# Reading a Nanobody Interface, One Mutation at a Time: A DUF2922 Domain Target

The target is a DUF2922 domain-containing protein from bacteria, and the sequence shown may be one domain of it.

Target sequence, numbered from its first residue: MEKTLELIFTKSDGAKKTLSIADPREGLTLADAKTAADKIIAANVLTSGGLELTEFTEARIKTVTIDVLA

Starting nanobody, the first reference, numbered sequentially rather than by an antibody scheme: QVQLVESGGGSVQAGGSLRLSCVASGDTSSISVMGWFRQAPGKEREGVAALITSDGTTYYADSVKGRFTVSLDNAKNTVYLQMNSLKPEDTALYYCAAIAVPFAGSTGLRIDPYWGQGTQVTVSA

This is the structural model for those sequences.
Amino acid sequence: MEKTLELIFTKSDGAKKTLSIADPREGLTLADAKTAADKIIAANVLTSGGLELTEFTEARIKTVTIDVLA
Amino acid sequence: QVQLVESGGGSVQAGGSLRLSCVASGDTSSISVMGWFRQAPGKEREGVAALITSDGTTYYADSVKGRFTVSLDNAKNTVYLQMNSLKPEDTALYYCAAIAVPFAGSTGLRIDPYWGQGTQVTVSA
Repeated sequence: MEKTLELIFTKSDGAKKTLSIADPREGLTLADAKTAADKIIAANVLTSGGLELTEFTEARIKTVTIDVLA
Repeated sequence: QVQLVESGGGSVQAGGSLRLSCVASGDTSSISVMGWFRQAPGKEREGVAALITSDGTTYYADSVKGRFTVSLDNAKNTVYLQMNSLKPEDTALYYCAAIAVPFAGSTGLRIDPYWGQGTQVTVSA
């Protein structure tokens, strides 16, 4: 199983911004995802010249399972 | 709503120090990030420092690393910016910012920025 944590934001122009983190730990909660989002928001303060993010829309785990037929 | 009041600005000579303060009041329970911005005449506003309120993690612009320190006194809802080894190019209007991430209903988390009115810092050569 391959798992990816996806953090989805909305920007001030209405566009979506998705950040993906590979191999998230087991048992990750919404509170953990918000902690990661806070780091992204804080870093965005310094890189965008302003506060471009307007919403943290969703945190989700995307799971890909490959069943090999044998 | 969150209100922010900055203080501590002033005039100093190059090499001097200043400490800015920003007191947050109102509904501060959802504030996740506090930070400082500055804007010099004729320039775009730039982020200077940011602090995550939950764990104290700090971020700095390259131009101020090693000279400026951001800190938080949670008991007073006050963020500070200690500015050392000041240079004339640090002259700007400094703004406190607070970013609230309150729960927006049953889905999503809003990102609500709040701004102070700014405090002037002037550094003479």

All structures, contacts and binding outcomes in these notes are computed predictions, not laboratory measurements.

## 1. p.Tyr59His/p.Gly108Leu/p.Arg110Ser

This design changes one CDR2 residue and two CDR3 residues of the binder. In the reference, Tyr59 lies against target Ala42 and Leu46. Gly108 makes only marginal contact with target Glu55, Phe56 and Thr57, and Arg110 is similarly peripheral to Thr54 and Glu55.

The triple mutant underperforms the reference in silico, so the starting design remains the reference. The model does not settle on a reliable binding pose, which leaves the new contacts unreadable. One plausible factor is that histidine is smaller and more polar than tyrosine beside the nonpolar Ala42 and Leu46, but the three mutations cannot be separated.

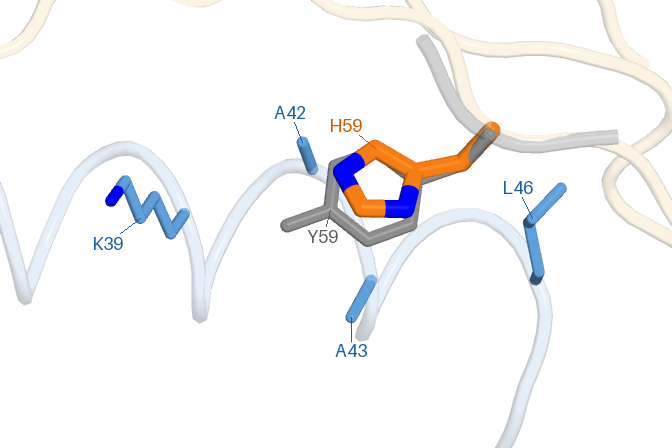
Close-up of p.Tyr59His, with the old side chain in gray, the new one in orange and target residues Lys39, Ala42, Ala43 and Leu46 in blue. In every panel, a dashed line is a polar contact in that particular model; the text follows the consensus of the predictions, so the two can differ.

## 2. p.Val101Gly/p.Ile111Pro

Both mutations fall in CDR3. Val101 rests against target Lys34. Ile111 does more: its side chain meets target Ile41, Leu53, Thr54 and Glu55, while its backbone hydrogen-bonds with the backbone of Thr54.

The pair is predicted to be damaging, and the reference does not change. No dependable pose emerges. Glycine removes the side chain that covers Lys34, and proline is generally a poor fit for backbone pairing, so either change could contribute; the design does not tell us which matters more.

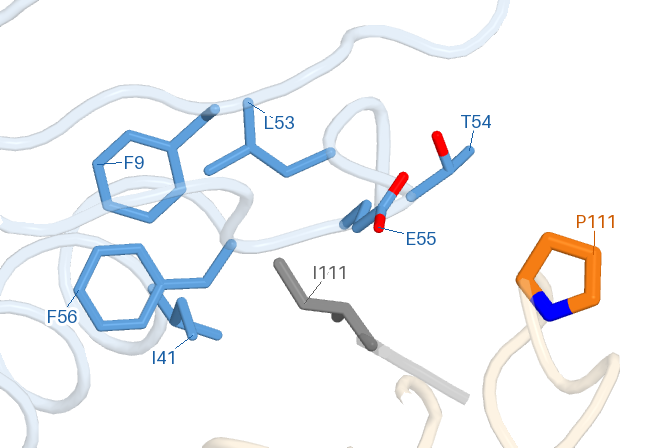
Close-up of p.Ile111Pro, the variant laid onto the earlier design's pose, with target residues Phe9, Ile41, Leu53, Thr54, Glu55 and Phe56.

## 3. p.Ser32Asp/p.Phe103Pro

Here one mutation is in CDR1 and the other in CDR3. Ser32 hydrogen-bonds to target Lys34. Phe103 has no lasting contact with the target.

By the model, this design is far more likely to bind than the reference, and it becomes the new reference with both mutations. Asp32 now forms a salt bridge with Lys34, although it also sits close to the like-charged target Asp38. Pro103 makes slight contact with Lys34 and Phe56. Elsewhere in CDR3, the backbone of Val101 gains a hydrogen bond to Lys34 and Ala104 reaches Phe56 and Glu58, while Leu109 gives up its contacts with Lys34 and Phe56, including a backbone pairing with Phe56.

Opposite charges at Asp32 and Lys34 offer a likely reason for part of the gain. The share owed to Pro103 is unknown.

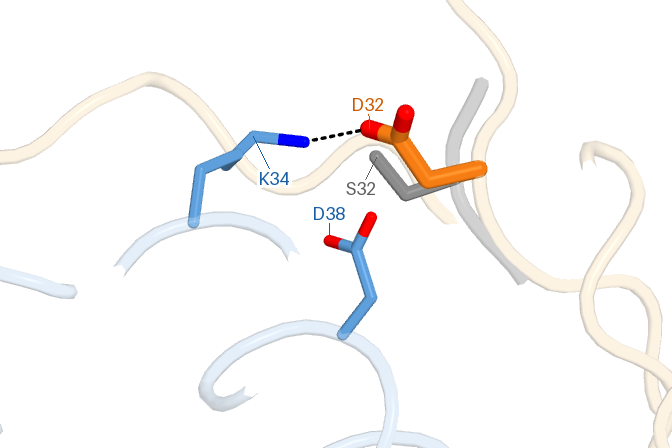
Close-up of p.Ser32Asp with target residues Lys34 and Asp38.

## 4. p.Gly108Arg

A single CDR3 mutation replaces the smallest residue with a long, positively charged one. In the current reference, Gly108 has no steady contact with the target.

The design is predicted to be strongly damaging and is not carried forward. Arg108 finds no steady target contact either. Around it, Leu109 gains contact with target Glu55, but Gly105 loses its backbone hydrogen bond with the backbone of Thr57. That loss may contribute, yet the contacts alone do not account for so large a drop.

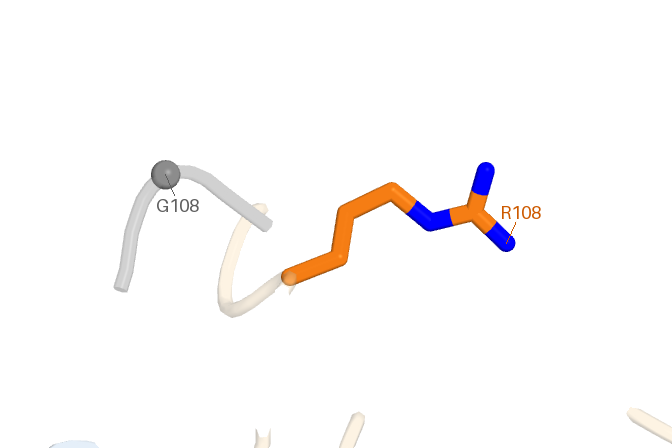
Close-up of p.Gly108Arg, the old binder laid onto the new pose, with no target residue close enough to be drawn.

## 5. p.Asp32Asn/p.Val33Arg/p.Tyr59Gly

Two neighboring CDR1 residues and one CDR2 residue change together. Asp32 holds the salt bridge with target Lys34 and lies beside Asp38. Val33 sits against target Ala42, and Tyr59 covers Ala42, Ala43 and Leu46.

In silico, this design falls far below the reference, which is kept. The predicted pose is not trustworthy, so no replacement contacts can be described. The mutations remove a negative charge facing Lys34, place a charged side chain near Ala42 and strip away an aromatic ring; together these plausibly weaken the interface, with no way to apportion the loss.

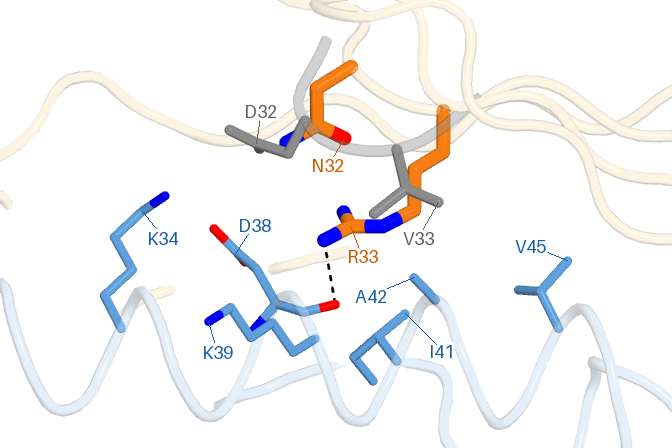
Close-up of p.Val33Arg and p.Asp32Asn with target residues Lys34, Asp38, Lys39, Ile41, Ala42 and Val45.

## 6. p.Val101Ile

This conservative CDR3 mutation adds one carbon to the side chain. Val101 touches target Lys34 and Ile41, and its backbone hydrogen-bonds to Lys34.

The mutation is predicted to be damaging, though not drastically so, and valine stays in the reference. Curiously, the modelled contacts look richer: Ile101 keeps the backbone hydrogen bond and the contacts with Lys34 and Ile41, then adds Asp38 and Phe56. The contacts therefore do not explain the result. More contact is not automatically a better prediction.

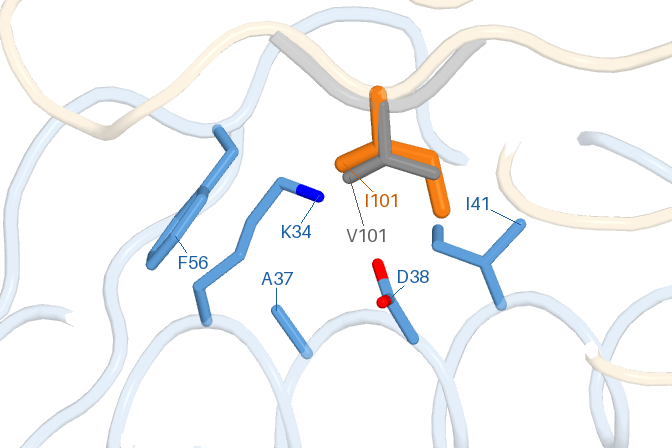
Close-up of p.Val101Ile with target residues Lys34, Ala37, Asp38, Ile41 and Phe56.

## 7. p.Pro102Ile

Next door in CDR3, Pro102 has only slight contact with target Lys34 and Phe56. The mutation exchanges its ring for a branched, nonpolar side chain.

The outcome is a large predicted loss, and the reference stands. The model gives no firm placement for the variant. Since Pro102 contributes little direct contact, its value may lie in the stiffness that proline lends to the loop, which isoleucine would not supply.

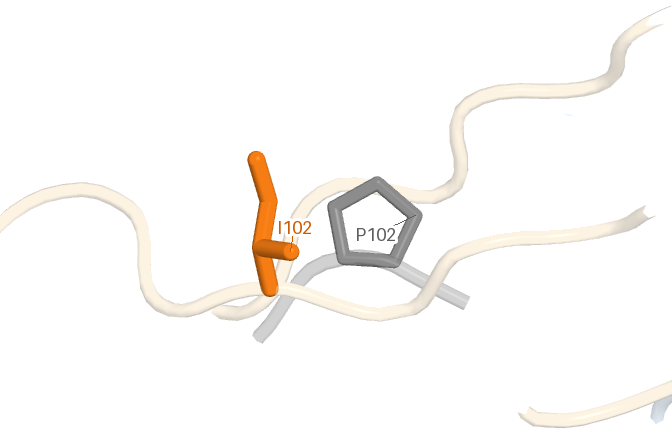
Close-up of p.Pro102Ile, with no target residue close enough to be drawn.

## 8. p.Pro113Asp

Pro113, near the end of CDR3, rests against target Leu51. The mutation puts a negatively charged side chain in its place.

This design is far less likely to bind than the reference, by the model, and proline is retained. No reliable pose is available. Exchanging a nonpolar ring for a charge beside leucine is a plausible cost in this sequence context, although the missing pose prevents a direct check.

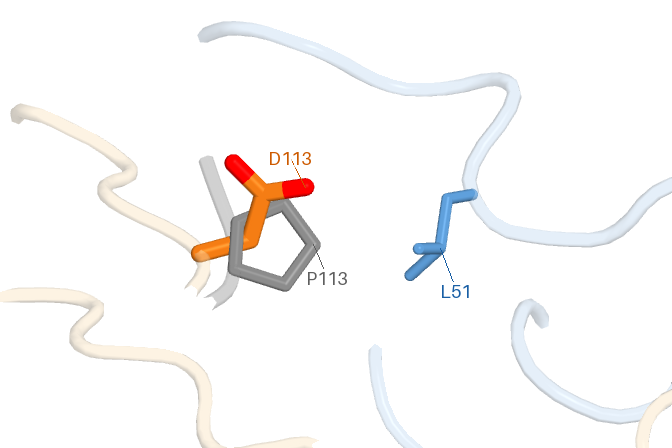
Close-up of p.Pro113Asp, the variant laid onto the earlier design's pose, with target residue Leu51.

## 9. p.Val101Ile/p.Pro113Asp

Two CDR3 mutations already seen singly are now combined. Val101 contributes its backbone hydrogen bond to target Lys34 and side-chain contact with Lys34 and Ile41; Pro113 contributes contact with Leu51.

The reference outperforms the combination by a wide margin and is unchanged. Once again the binding pose is too uncertain to read. Each mutation is also unfavorable alone against this same reference, so the simplest inference is that neither rescues the other.

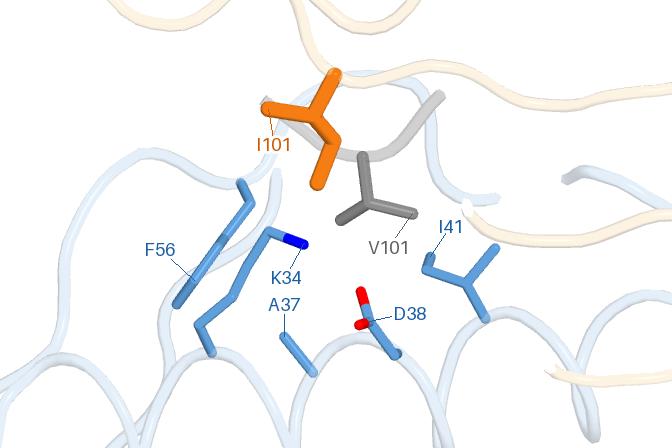
Close-up of p.Val101Ile, the variant laid onto the earlier design's pose, with target residues Lys34, Ala37, Asp38, Ile41 and Phe56.

## 10. p.Tyr59Asn

Tyr59 in CDR2 is tested by itself. Its side chain covers target Ala42, Ala43 and Leu46, a nonpolar patch. Asparagine is shorter, polar and not aromatic.

The mutation is predicted to be severely damaging, and tyrosine remains. No confident arrangement replaces the old one. The likely reason is lost nonpolar coverage: asparagine has too little surface, and too polar a character, to stand in for the ring.

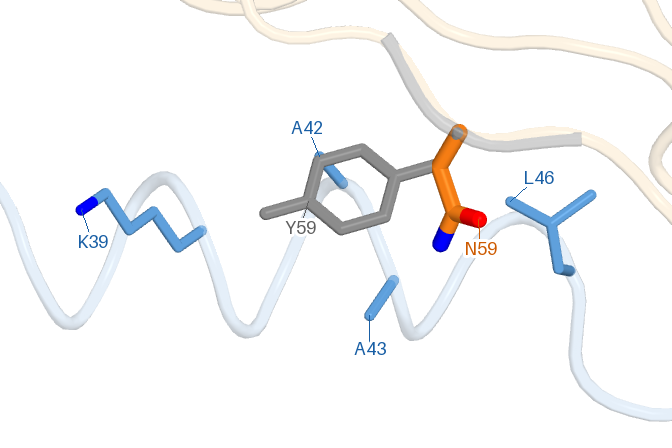
Close-up of p.Tyr59Asn, the variant laid onto the earlier design's pose, with target residues Lys39, Ala42, Ala43 and Leu46.

## 11. p.Tyr59Ser/p.Pro102Ser/p.Ile111Val

One CDR2 and two CDR3 positions change. Tyr59 covers the Ala42, Ala43 and Leu46 patch, and Pro102 lightly meets target Lys34 and Phe56. Ile111 touches Phe9, Ile41, Thr54 and Glu55 while pairing backbone to backbone with Thr54.

The design underperforms the reference heavily in silico and is set aside. The binder is modelled in a different pose: Ser59 has slight contact with target Ser48 and Leu51, Ser102 has no steady contact, and Val111 lies against Ala36, Lys39 and Ile40. All three side chains become smaller, which may leave the original pose with too little anchoring; the individual effects remain mixed.

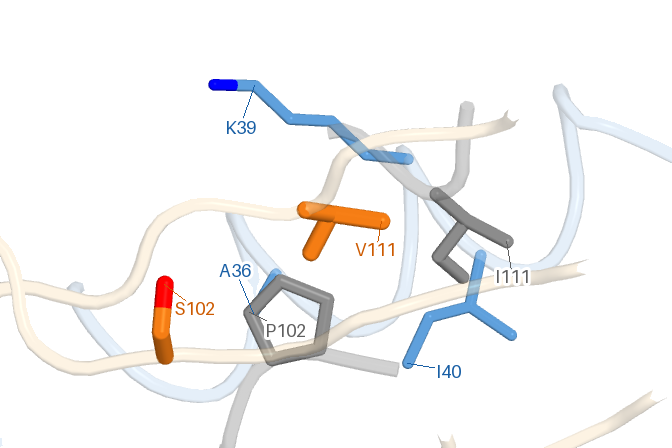
Close-up of p.Ile111Val and p.Pro102Ser, the old binder laid onto the new pose, with target residues Ala36, Lys39 and Ile40.

## 12. p.Val33Leu/p.Gly105Leu/p.Arg110Ser

Val33 in CDR1 contacts target Ala42. In CDR3, Gly105 pairs through its backbone with the backbone of Thr57, and Arg110 has minor contact with Thr54.

Prediction places this design far behind the reference, which carries on unchanged. The pose cannot be trusted. Leucine adds bulk where Gly105 has no side chain, and this may disturb the nearby backbone pairing, but the other two mutations could equally be involved.

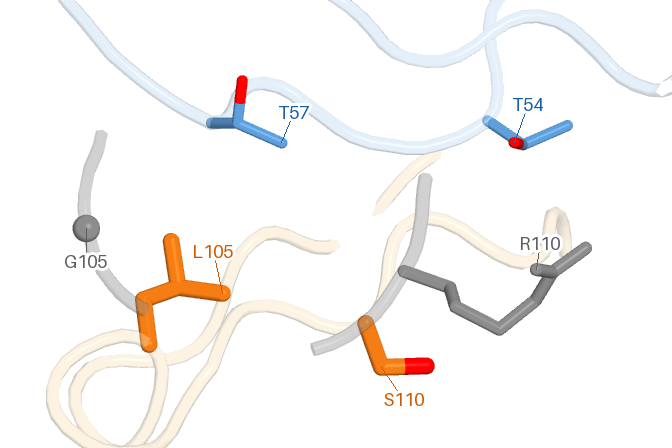
Close-up of p.Gly105Leu and p.Arg110Ser, the variant laid onto the earlier design's pose, with target residues Thr54 and Thr57.

## 13. p.Val101Ile/p.Gly108Arg

This CDR3 pair joins a contacting position to a non-contacting one. Val101 meets target Lys34 and Ile41 and hydrogen-bonds to Lys34 through its backbone, whereas Gly108 has no steady target contact.

Binding is predicted to be much less likely than for the reference, so neither mutation is kept. The model offers no dependable pose. Both mutations are unfavorable singly in this background, and the pair gives no sign of compensation; the contacts offer no further explanation.

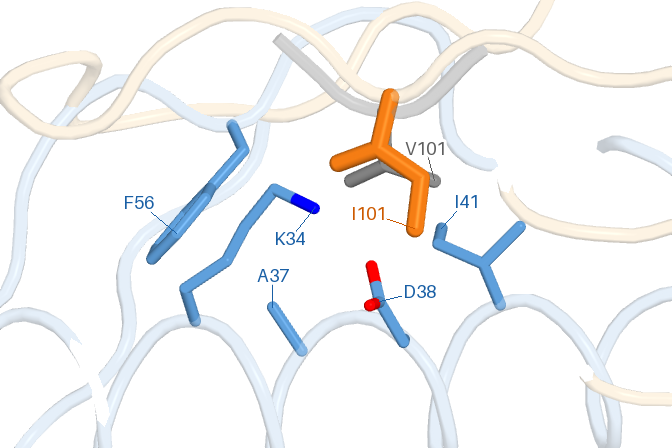
Close-up of p.Val101Ile, the variant laid onto the earlier design's pose, with target residues Lys34, Ala37, Asp38, Ile41 and Phe56.

## 14. p.Tyr59Glu

Back in CDR2, the ring of Tyr59 over target Ala42, Ala43 and Leu46 gives way to a negatively charged side chain. Target Lys39 is nearby, so a favorable charge interaction is at least conceivable.

The model judges the mutation strongly damaging, and Tyr59 is preserved. It yields no reliable pose, hence no evidence of a salt bridge. A charge is probably a poor substitute for an aromatic ring against this nonpolar patch.

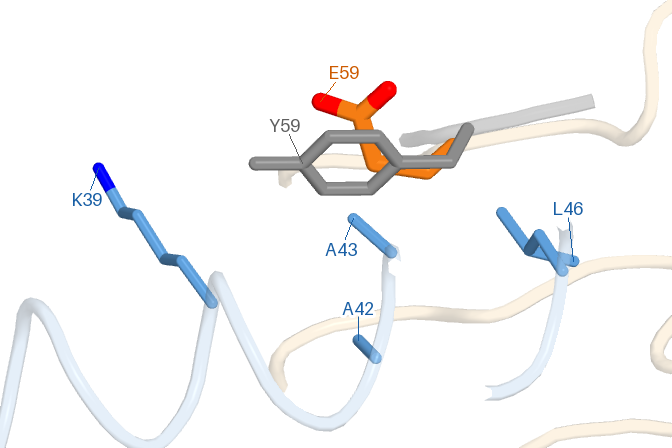
Close-up of p.Tyr59Glu with target residues Lys39, Ala42, Ala43 and Leu46.

## 15. p.Tyr59Phe/p.Ile111Asp

The CDR2 mutation keeps the aromatic ring of Tyr59 but removes its hydroxyl. The CDR3 mutation turns nonpolar Ile111, which touches target Phe9, Ile41, Thr54 and Glu55 and pairs with the Thr54 backbone, into an acid.

Far from matching the reference, the design is predicted to be severely damaging and is dropped. Its pose is unresolved. Asp111 would bring negative charge near target Glu55 and nonpolar Ile41, a plausible source of trouble. Whether phenylalanine alone would be tolerated at position 59 remains open.

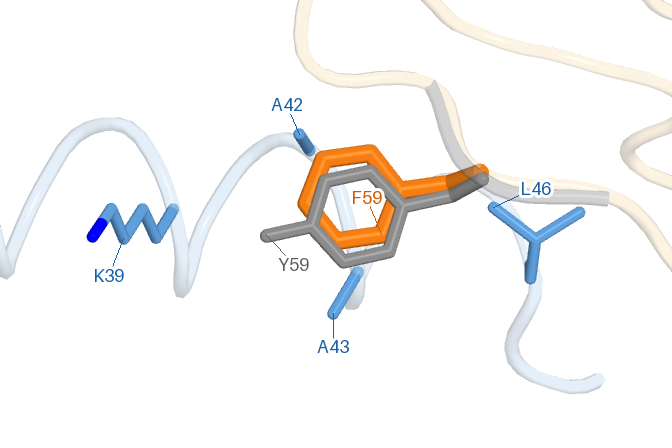
Close-up of p.Tyr59Phe, the variant laid onto the earlier design's pose, with target residues Lys39, Ala42, Ala43 and Leu46.

## 16. p.Val101Phe/p.Gly108Ile

Both CDR3 mutations add nonpolar bulk. Val101 lies against target Lys34 and Ile41 with its backbone hydrogen-bonded to Lys34; Gly108 has no steady contact.

The result is a large predicted disadvantage, and the reference keeps valine and glycine. No interpretable pose is produced. The space around Val101 may not accommodate a full aromatic ring, but the simultaneous change at position 108 prevents a firm assignment.

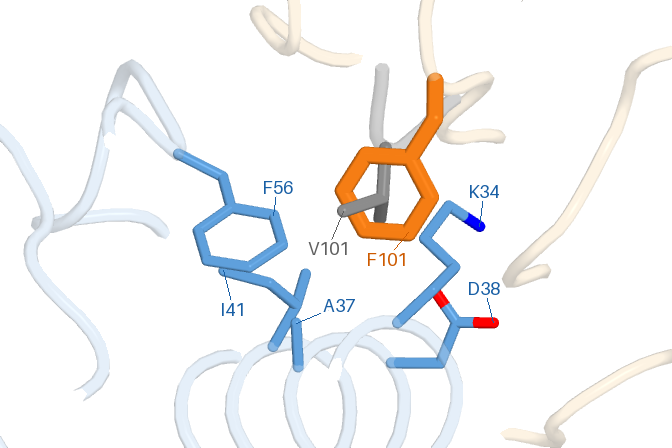
Close-up of p.Val101Phe, the variant laid onto the earlier design's pose, with target residues Lys34, Ala37, Asp38, Ile41 and Phe56.

## 17. p.Ser54Arg/p.Gly108Arg/p.Pro113Asp

Ser54 in CDR2 and Gly108 in CDR3 both lack steady target contact. Pro113, also in CDR3, rests against target Leu51.

The combination is predicted to be advantageous, and all three mutations enter the new reference. Arg54 forms a salt bridge with target Asp38 and hydrogen-bonds to Thr35, despite the nearby positive charge of Lys34. Arg108 still has no steady contact, and Asp113 remains against Leu51. In the framework, Phe37 shifts from Leu51 to Gly49, and the Arg45 side chain hydrogen-bonds to the Gly49 backbone. Ile99 gains Ile41, while Ala50 loses Ala42 and Val45.

The Arg54 and Asp38 charge pairing is a reasonable candidate for the benefit. Still, p.Ser54Arg is not isolated, and the other two mutations, each damaging alone in the previous reference, are evidently acceptable in this combination.

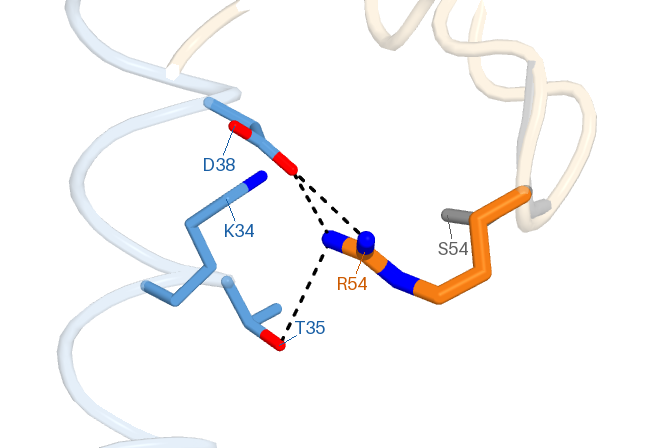
Close-up of p.Ser54Arg with target residues Lys34, Thr35 and Asp38.

## 18. p.Ile52Tyr

Ile52 in CDR2 contacts target Asp38, Lys39 and Ala42. The mutation introduces a larger aromatic side chain with a polar hydroxyl.

The model predicts a heavy penalty, so isoleucine stays. Tyr52 keeps Asp38 and Lys39 but loses Ala42. There are gains: binder Asp55 forms a salt bridge with target Lys39, and the Pro102 backbone hydrogen-bonds to Lys34. Ile99 trades Ile41 for Leu51. Against these, Arg54 loses both its salt bridge with Asp38 and its hydrogen bond to Thr35. The bulkier ring may disturb this neighboring arrangement, making the new contacts a poor exchange.

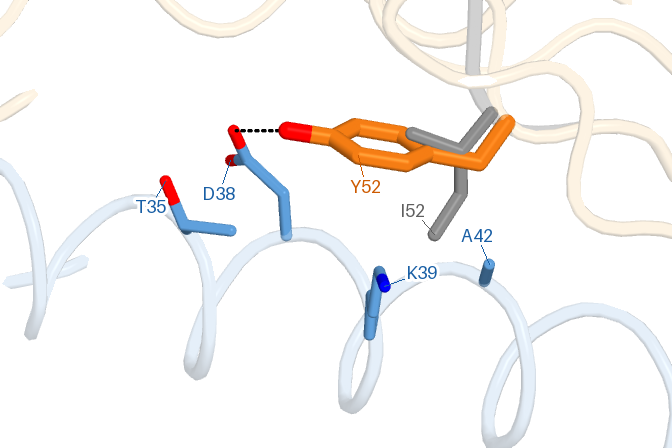
Close-up of p.Ile52Tyr with target residues Thr35, Asp38, Lys39 and Ala42.

## 19. p.Ile99Phe

Ile99 in CDR3 sits against target Ile41 and Val45. The mutation keeps the side chain nonpolar but makes it larger and aromatic.

This design outperforms the reference in silico and replaces it. Phe99 retains Val45 and exchanges Ile41 for Leu51. A broad nonpolar ring is well matched to these side chains, a likely reason for the improvement, although the number of neighbors does not rise.

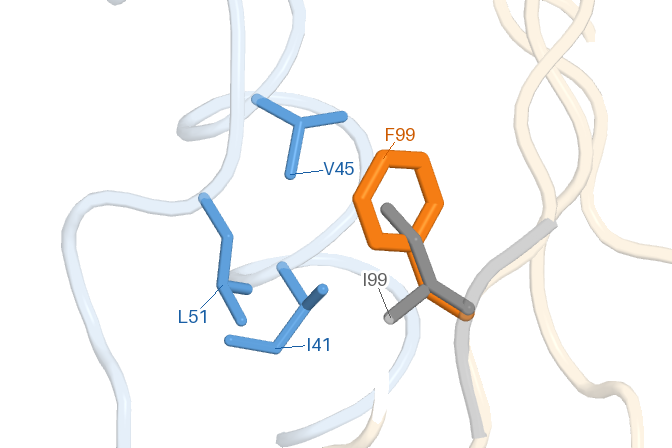
Close-up of p.Ile99Phe with target residues Ile41, Val45 and Leu51.

## The overall best design

The overall best is the design from section 19. It carries p.Ser32Asp, p.Ser54Arg, p.Ile99Phe, p.Phe103Pro, p.Gly108Arg and p.Pro113Asp, and is predicted to be far more likely to bind than the starting nanobody.

Final nanobody sequence: QVQLVESGGGSVQAGGSLRLSCVASGDTSSIDVMGWFRQAPGKEREGVAALITRDGTTYYADSVKGRFTVSLDNAKNTVYLQMNSLKPEDTALYYCAAFAVPPAGSTRLRIDDYWGQGTQVTVSA

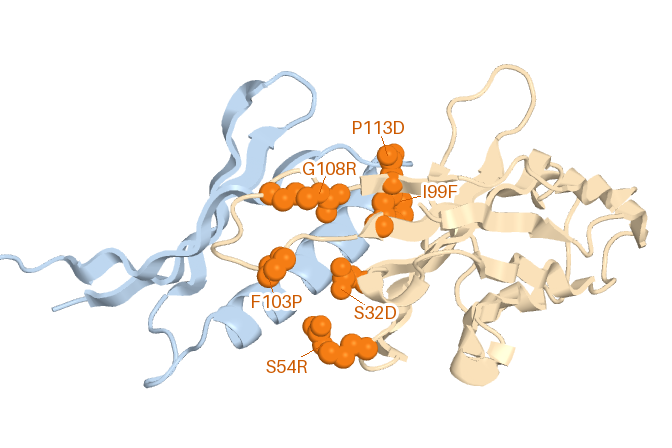
The whole final complex, with the target pale blue, the binder pale orange and the side chains that differ from the start shown as orange spheres.

## What this target wants from a binder

The predictions favor charge complementarity at one edge of the interface. Acidic Asp32 faces target Lys34, and basic Arg54 faces target Asp38. Both arrive alongside other mutations, so their separate contributions remain inferred.

Around target Ala42, Val45 and Leu51, the predictions favor nonpolar side chains. Phe99 has the clearest support, since it improves the design alone. Ile52 is worth keeping over tyrosine, and Tyr59 over asparagine or glutamate. Histidine, glycine, serine and phenylalanine at position 59 also appear only in losing designs, but always with other mutations.

In CDR3, keep Val101: even isoleucine is unfavorable alone. Pro102 is likewise preferred to isoleucine. Ile111 combines nonpolar contact with backbone pairing to Thr54; its replacements all lose, though never in isolation. Val33 and Gly105 also merit caution, because their changes are tested only in groups.

Finally, avoid judging positions 108 and 113 without context. Arg108 and Asp113 each fail alone in one reference, yet both belong to the best design. The predictions favor retesting such mutations when their surroundings change, and weighing a new contact against those it displaces.